Target, a PAS sensor domain-containing protein from Gammaproteobacteria: MRNEQTTVIRPDLLQALIDHAEHGITIAEREGNDTILLYVNHAFEQLTGYSSDECLYQDCRFLQNGERQAALTDIRRAIETDQPIRVVLRNYRKDGSLFWNDLTITPYFDEEEGITYYIGVQKDVTALVNLQQELAAAQARIKELEQG

Starting binder, a 72-residue minibinder: MPSYDDIFMPSFDDVIDKLKDKLAEAPPDSPSARIYRYLVELAEELREHSDDPNYGPIAQFILTLIQIIFLD

Co-folded model of the target and the binder:
């Protein structure tokens, strides 16, 4: 018997919007100290260079290439306390290249299953970060020339 | 208070207004226009369920995802 709580919410339309979204989208579940990927969309595969087969059922920390960042502590604490978080951090594609990930993680508690899912949205802000660094370098050069 | 919570606890009216602005900016009959039109309709329906204790929390969660994915 179908539940009528989602008559306006079309699961197949929402799924298509997620699959075709411009930004990476992941769904994960916590297993002990790990956050295990259950779903990644096409934009995530394109952004990271990893196929879904390569990343599903693995801890999502594989994008960090072993690098320690302060953001990782914040992410872990948010997941452990079921709080949403938004951070910008360095990630590494399969080919080893760096990208800046404007990452949002939002917890969703499924009352029927008693499970909390973690929805990740990954936005590639590498171009923005590069422009900000170029501006800072130009401003520092102007200040140096004014003093020298 | 504009803050971190504006991203994770958006108001239905604010999101609907932003979606309507996006729809108005999109070329007519474009894929973007069709997406934002659907999102406006969805957000308006979620607002109708926002005070229902059985559906309000999921309506708020979906609204938050719309904000993050399409408007942020």
């Amino acid at each position: 018997m179908r539940n009528e709580q989602t008559t306006v919410i079309r699961p197949d339309l929402l799924q298509a919007l997620i699959d075709h979204a411009e930004h990476g989208i992941t769904i994960a579940e916590r297993e002990g100290n790990d956050t295990i990927l259950l779903y990644v969309n096409h934009a995530f595969e394109q952004l990271t260079g990893y196929s879904s087969d390569e990343c599903l059922y693995q801890d999502c920390r594989f994008l960090q290439n072993g690098e320690r960042q302060a953001a990782l502590t914040d992410i872990r604490r948010a997941i452990e306390t079921d709080q949403p978080i938004r951070v910008v951090l360095r990630n590494y594609r399969k080919d080893g290249s760096l990208f800046w990930n404007d990452l949002t993680i939002t917890p969703y508690f499924d009352e029927e299953e008693g499970i909390t899912y973690y929805i990740g949205v990954q936005k590639d802000v590498t171009a923005l970060v590069n422009l900000q660094q170029e501006l800072a370098a130009a401003q520092a050069r102007i200040k140096e020339l004014e003093q020298g | 208070m504009p803050s971190y919570d504006d991203i994770f606890m958006p108001s239905f009216d604010d999101v609907i207004d932003k979606l309507k602005d996006k729809l108005a900016e999109a070329p007519p009959d474009s894929p973007s226009a069709r997406i934002y039109r659907y999102l406006v309709e969805l957000a308006e329906e979620l607002r109708e369920h926002s005070d229902d204790p059985n559906y309000g929390p999921i309506a708020q969660f979906i609204l938050t995802l719309i904000q993050i994915i399409f408007l942020d």

The site combined a helical stretch of the target (Leu13, Leu17), a nearby loop (Ile9) and a sheet surface (Thr104, Thr106, Tyr108, Ile119, Val121), with Pro84, Arg86 and Lys123 alongside. The binder met it mainly through helices 1, 3 and 4.

All structures and binding changes described here were predicted computationally, not observed experimentally. Each design was built from, and compared with, the best so far, called the reference. Changes always refer to the binder.

## Design 1

Changing isoleucine 69 to threonine was disfavored by the calculation. Ile69, in helix 4, had rested against target Ile25. Threonine is smaller and more polar, but the variant could not be placed reliably on the target, so the cause remained uncertain. The starting binder stayed the reference.

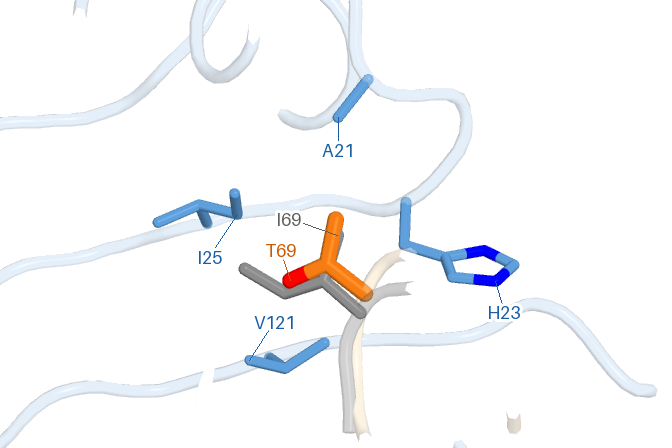
Isoleucine 69 (old side chain, gray) to threonine (new, orange), with target Ala21, His23, Ile25 and Val121 (blue). Dashes in these pictures mark polar contacts in a single prediction; the text goes by what most predictions agree on, which may be fewer bonds.

## Design 2

Tyrosine 55 to glutamine, with aspartate 72 to valine, left the score about level and was not kept. Position 55 exchanged a hydrogen bond to the backbone of target Gln5 for packing against target Thr6. At the binder's C-terminus, valine gave up salt bridges to target Arg86 and Lys123 but preserved a backbone hydrogen bond to the latter, which needs no particular side chain.

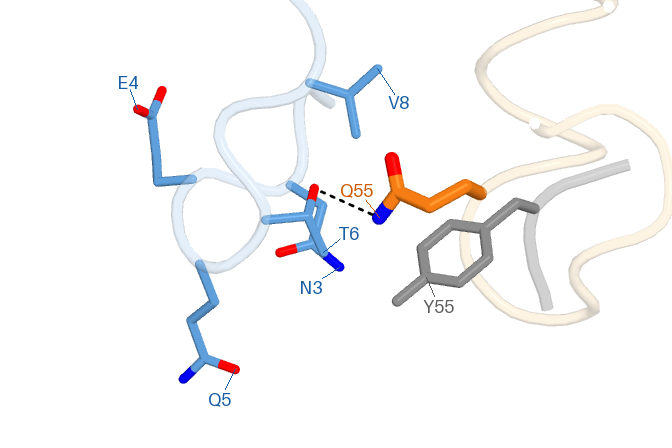
Tyrosine 55 to glutamine, near target Gln5, Thr6 and Val8.

## Design 3

The calculation was essentially indifferent to histidine 49 to tyrosine plus aspartate 72 to tyrosine, so the reference stood. His49 had only grazed target Val8, whereas Asp72 had supplied two salt bridges that neutral tyrosine cannot form. No trustworthy model of the complex emerged to explain the tie.

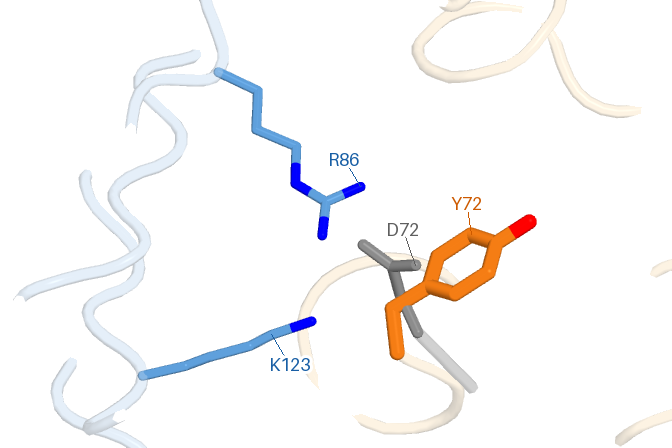
Aspartate 72 to tyrosine, with target Arg86 and Lys123.

## Design 4

With tyrosine 38 to isoleucine and phenylalanine 70 to tyrosine, the modelled interface improved, and both changes were kept. Phe70 had hardly reached target Leu17. Tyr70 hydrogen-bonded to the backbone of target Leu17 and Ala21 and packed against both, plus His20, suggesting that its added hydroxyl anchored the ring.

In helix 3, position 38 shifted from target Leu13 and Leu17 to Ala16, while binder Glu41 gained a salt bridge to target Arg10. Neither change was tested alone.

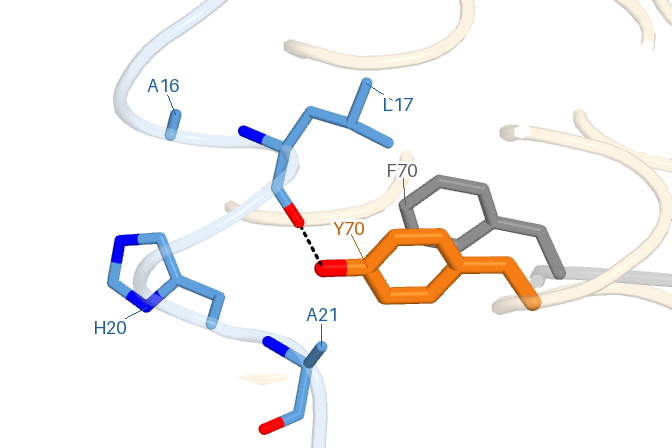
Phenylalanine 70 to tyrosine, beside target Leu17, His20 and Ala21.

## Design 5

Isoleucine 58 to leucine, paired with isoleucine 69 to threonine, was superior by the score and became the reference. Leu58 kept the contact with target Tyr108 and added target Ile9, perhaps because its different branching let it span both. Thr69 retained target Ala21 but lost Ile25 and Val121. Since threonine alone had been disfavored in design 1, its effect may have depended on its surroundings, or Leu58 outweighed a cost.

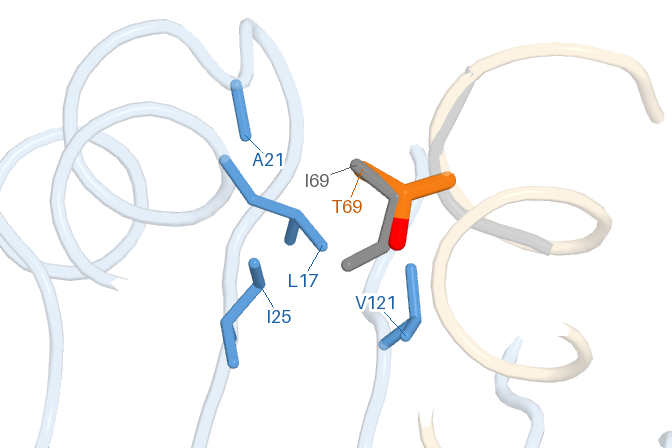
Isoleucine 69 to threonine, among target Leu17, Ala21, Ile25 and Val121.

## Design 6

Tyrosine 4 to phenylalanine and leucine 63 to isoleucine gave a design that was inferior by the score and was dropped. In helix 1, Tyr4 had lain against target Ile85 and Arg86, hydrogen-bonding to the Arg86 backbone. Lacking the hydroxyl, Phe4 met only target Pro84. That loss may have mattered, although position 63, with no stable target contact either way, could have acted through the binder's fold.

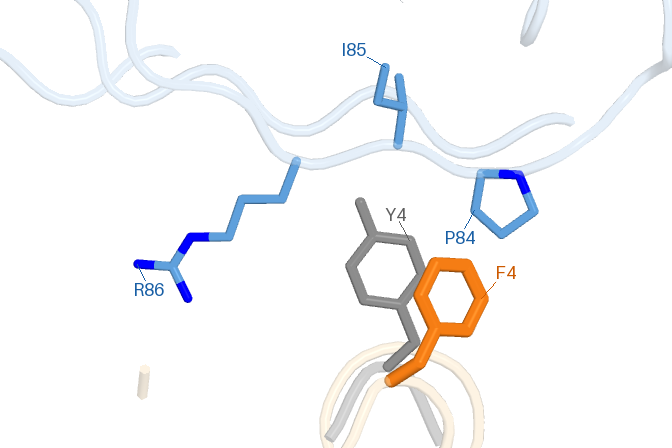
Tyrosine 4 to phenylalanine, with target Pro84, Ile85 and Arg86.

## Design 7

The modelled interface deteriorated with leucine 58 to arginine and isoleucine 62 to leucine, and neither was retained. Both helix 4 positions lost target Ile9. Leu62 still met target Leu14, but Arg58 merely brushed target Tyr108 and Glu112. A long, charged side chain probably substituted poorly for compact hydrophobic packing here.

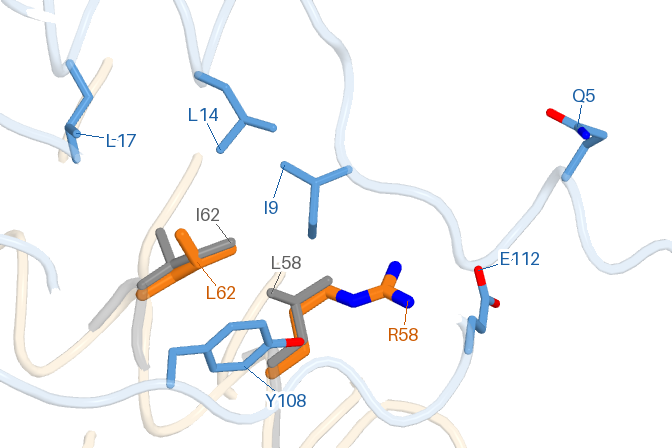
Isoleucine 62 to leucine and leucine 58 to arginine, with target Ile9, Leu14, Tyr108 and Glu112.

## Design 8

Proline 2 to leucine, asparagine 54 to lysine and proline 57 to lysine were together favored by the calculation and carried forward. Where Pro57 had skimmed target Tyr108, Lys57 formed a salt bridge with target Glu111. Lys54 came just within reach of target Glu112, and position 2 stayed uninvolved. Positive charge plausibly suited this acidic patch, and replacing proline may also have steadied helix 4.

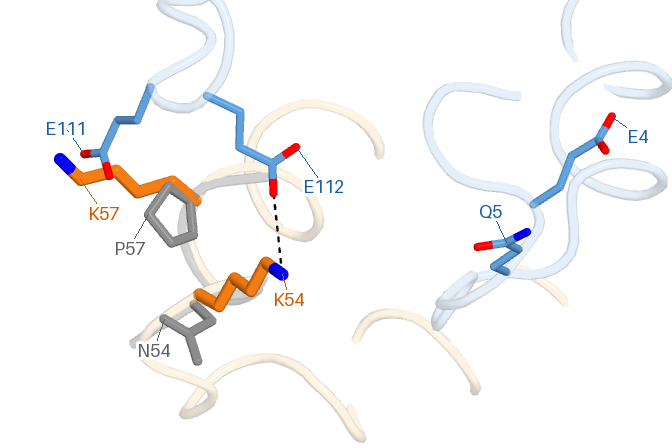
Proline 57 to lysine and asparagine 54 to lysine, with target Glu111 and Glu112.

## Design 9

This design combined tyrosine 4 to phenylalanine, isoleucine 38 to leucine, lysine 57 to proline and leucine 58 to arginine. It was far inferior by the score and was discarded. Pro57 forfeited the salt bridge to target Glu111, Phe4 lost a hydrogen bond to the backbone of target Pro84, and position 38 moved from target Ala16 to Leu13. Arg58 again lost target Ile9, and its new salt bridge to target Glu112 did not rescue the combination.

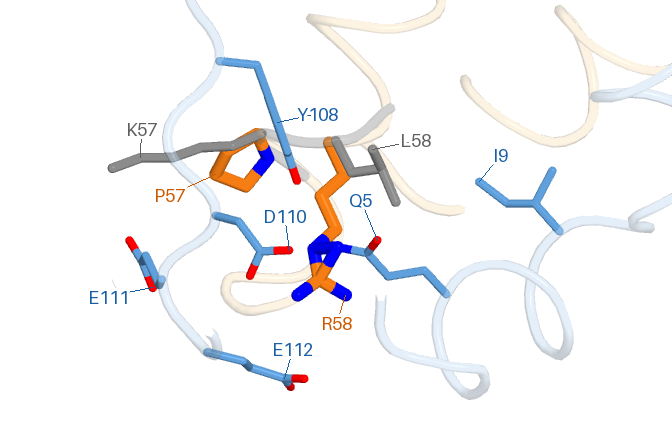
Leucine 58 to arginine and lysine 57 to proline, with target Ile9, Tyr108, Glu111 and Glu112.

## Design 10

The calculation strongly disfavored phenylalanine 8 to serine, tyrosine 55 to phenylalanine and phenylalanine 61 to proline, leaving the reference unchanged. Phe8 had covered target Pro84, Ile85 and Thr104, whereas serine scarcely reached Pro84. Phe61 had spanned target Thr106, Tyr108 and Ile119; proline kept only Tyr108 and risked distorting helix 4. Position 55 still contacted target Val8, making the two lost rings the likelier causes.

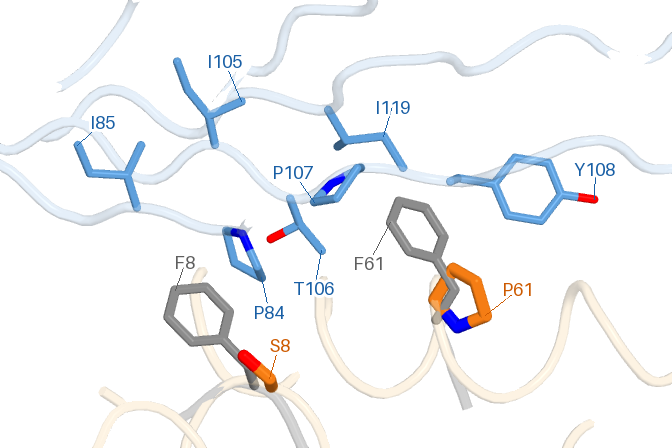
Phenylalanine 8 to serine and phenylalanine 61 to proline, with target Pro84, Ile85, Thr106, Tyr108 and Ile119.

## Design 11

Leucine 39 to methionine made no real difference to the score and was not adopted. The flexible methionine, in helix 3, kept target Leu17 and added target Ala16. However, binder Ile38 lost Ala16, so the contact seemed simply to pass between neighbors.

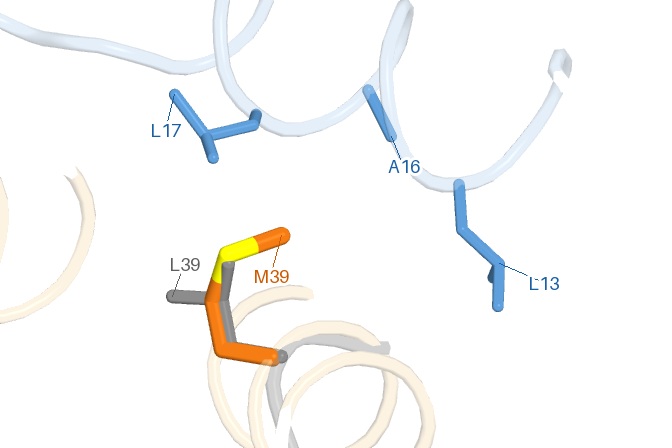
Leucine 39 to methionine, beside target Leu13, Ala16 and Leu17.

## Design 12

Leucine 39 to alanine improved the modelled interface and set a new reference. Despite its size, Ala39 still touched target Leu17. Binder Ile38 gained target Leu13 and Leu17, while binder Leu42 and Leu65 lost Leu17. This single change isolated the benefit, which may have come from helix 3 settling more comfortably against the target helix.

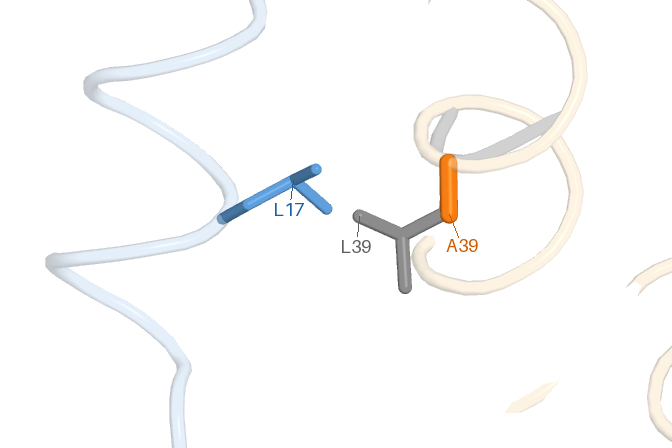
Leucine 39 to alanine, with target Leu17.

## Design 13

After arginine 34 to histidine, isoleucine 38 to phenylalanine, leucine 42 to valine and phenylalanine 61 to tyrosine, the modelled interface deteriorated sharply. None was kept. His34 lost a marginal contact with target His20, Phe38 traded target Leu13 and Leu17 for Ala16, and Val42 gave up target Ile9 and Leu14 while gaining Leu17. Binder Tyr70 also lost its hydrogen bond to target Ala21.

Tyr61 added hydrogen bonds to target Thr106, but disturbed packing along helix 3 may have overwhelmed any benefit.

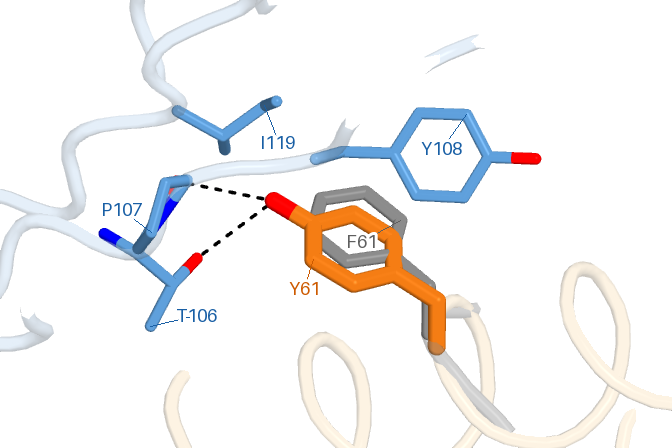
Phenylalanine 61 to tyrosine, with target Thr106, Pro107, Tyr108 and Ile119.

## Design 14

Methionine 1 to serine, tyrosine 4 to phenylalanine, tyrosine 55 to glutamine and glycine 56 to alanine proved superior by the score and entered the reference. Both tyrosines had by now made only glancing contacts, so Tyr4 had no hydrogen bond to the target to lose. Phe4 settled against target Pro84, and Gln55 against target Ile9.

Binder Lys57 exchanged its salt bridge for packing against target Tyr108 and a hydrogen bond to the backbone of target Phe109. Positions 1 and 56 made no lasting target contact, although alanine generally stabilizes helices relative to glycine. The contributions could not be separated.

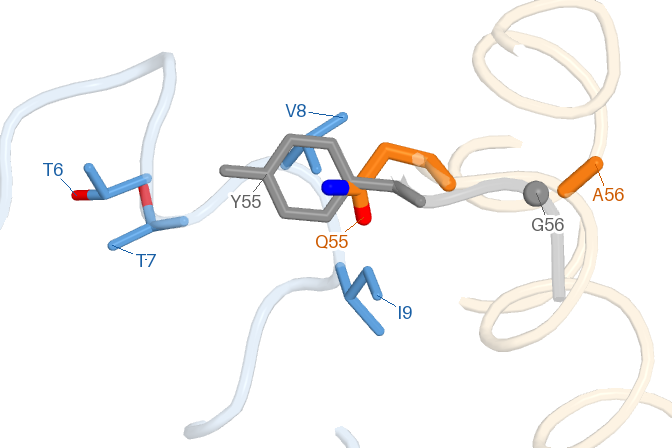
Tyrosine 55 to glutamine and glycine 56 to alanine, along target Thr6 to Ile9.

## Design 15

Histidine 49 to alanine with isoleucine 68 to alanine was heavily disfavored by the calculation and set aside. Ile68 had packed against target Thr104 and Val121, with a backbone hydrogen bond to target Lys123; alanine retained only Val121. Although Ala49 gained target Ile9, removing hydrophobic bulk from the sheet probably dominated.

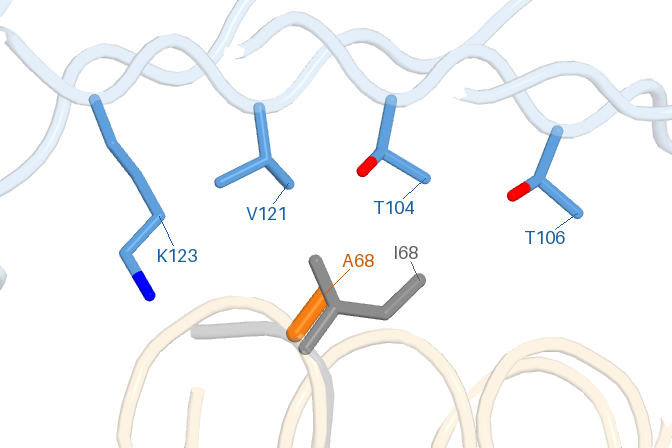
Isoleucine 68 to alanine, with target Thr104, Val121 and Lys123.

## Design 16

The score hardly moved with serine 3 to threonine, methionine 9 to asparagine and proline 31 to glutamate, so the reference remained. Binder loop positions 3 and 9 had no persistent target contact before or after, and Glu31 only brushed target His20. New interactions of binder Arg34 with target His20 and binder Glu45 with target Arg10 brought no net gain, perhaps because water competes for such polar groups.

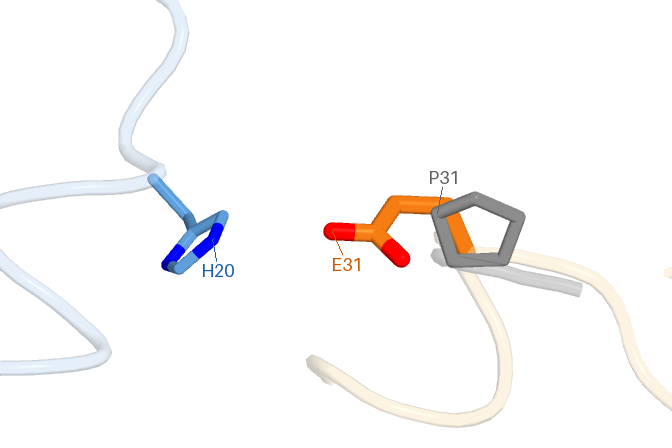
Proline 31 to glutamate, near target His20.

## Design 17

Phenylalanine 61 to aspartate plus threonine 69 to leucine came out inferior by the score and was not pursued. Leu69 turned faint contacts with target Ile25 and Val121 into real packing. Asp61, however, lost target Thr106 and Ile119 and barely reached Tyr108, and binder Lys57 lost its hold on target Tyr108 and Phe109. Replacing a broad ring with a short, charged group was the likely liability.

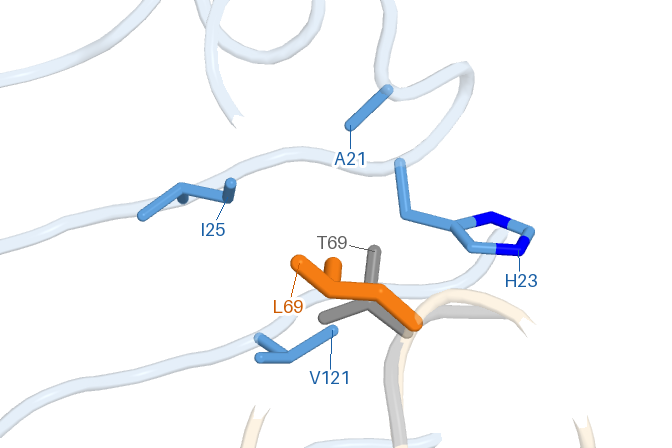
Threonine 69 to leucine, among target Ala21, His23, Ile25 and Val121.

## Design 18

Glutamate 41 to asparagine and leucine 46 to arginine made the modelled interface deteriorate greatly, and both were rejected. The shorter, neutral Asn41 lost the salt bridge to target Arg10 and the packing against target Leu13. Arg46 abandoned target Ile9. Both changes also made helix 3 more positive near target Arg10, which may have compounded the losses.

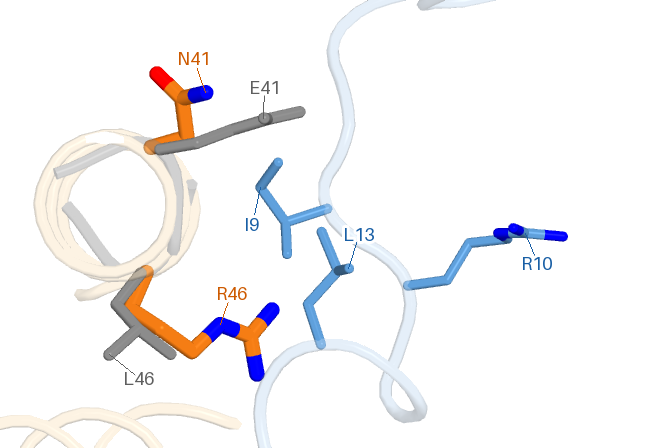
Glutamate 41 to asparagine and leucine 46 to arginine, with target Ile9, Arg10 and Leu13.

## What the predictions favored

Design 14 was the best overall, far superior to the start by the score: SLSFDDIFMPSFDDVIDKLKDKLAEAPPDSPSARIYRIAVELAEELREHSDDPKQAKLAQFILTLIQITYLD

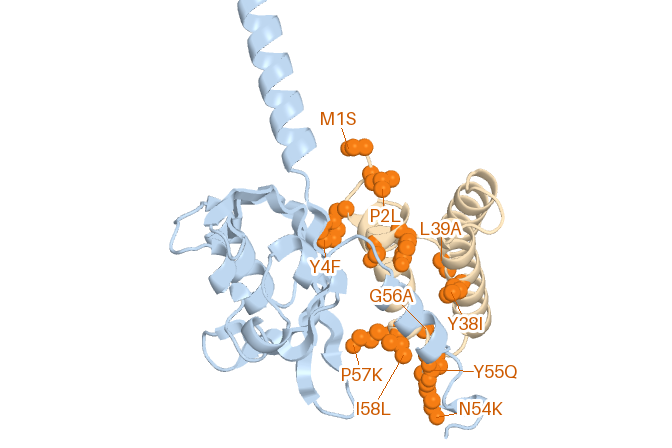
The final complex, with the target pale blue, the binder pale orange and side chains that differ from the start as orange spheres.

The final interface was predicted with confidence. Over the target's sheet and adjoining Pro84, the predictions favored substantial hydrophobic side chains on the binder: aromatic Phe8 and Phe61, and aliphatic Leu58 and Ile68. Against the target's helix and Ile9, fit seemed to matter more than bulk, with a small Ala39 among binder Ile38, Leu42 and Leu46.

The favored designs also gave polar groups specific partners. Binder Tyr70 bonded to the backbone of target Leu17 and Ala21, binder Glu41 paired with target Arg10, and binder Lys57 reached target Glu111 or the Phe109 backbone. Binder Asp72 bridged to target Arg86 and Lys123, though it appeared replaceable early on.

Most evidence came from combined changes, so individual assignments remained inferences. With that caution, the predictions argued against shrinking binder positions 8, 61 or 68, putting arginine at 46 or 58, removing the acid at 41, or returning proline to 57.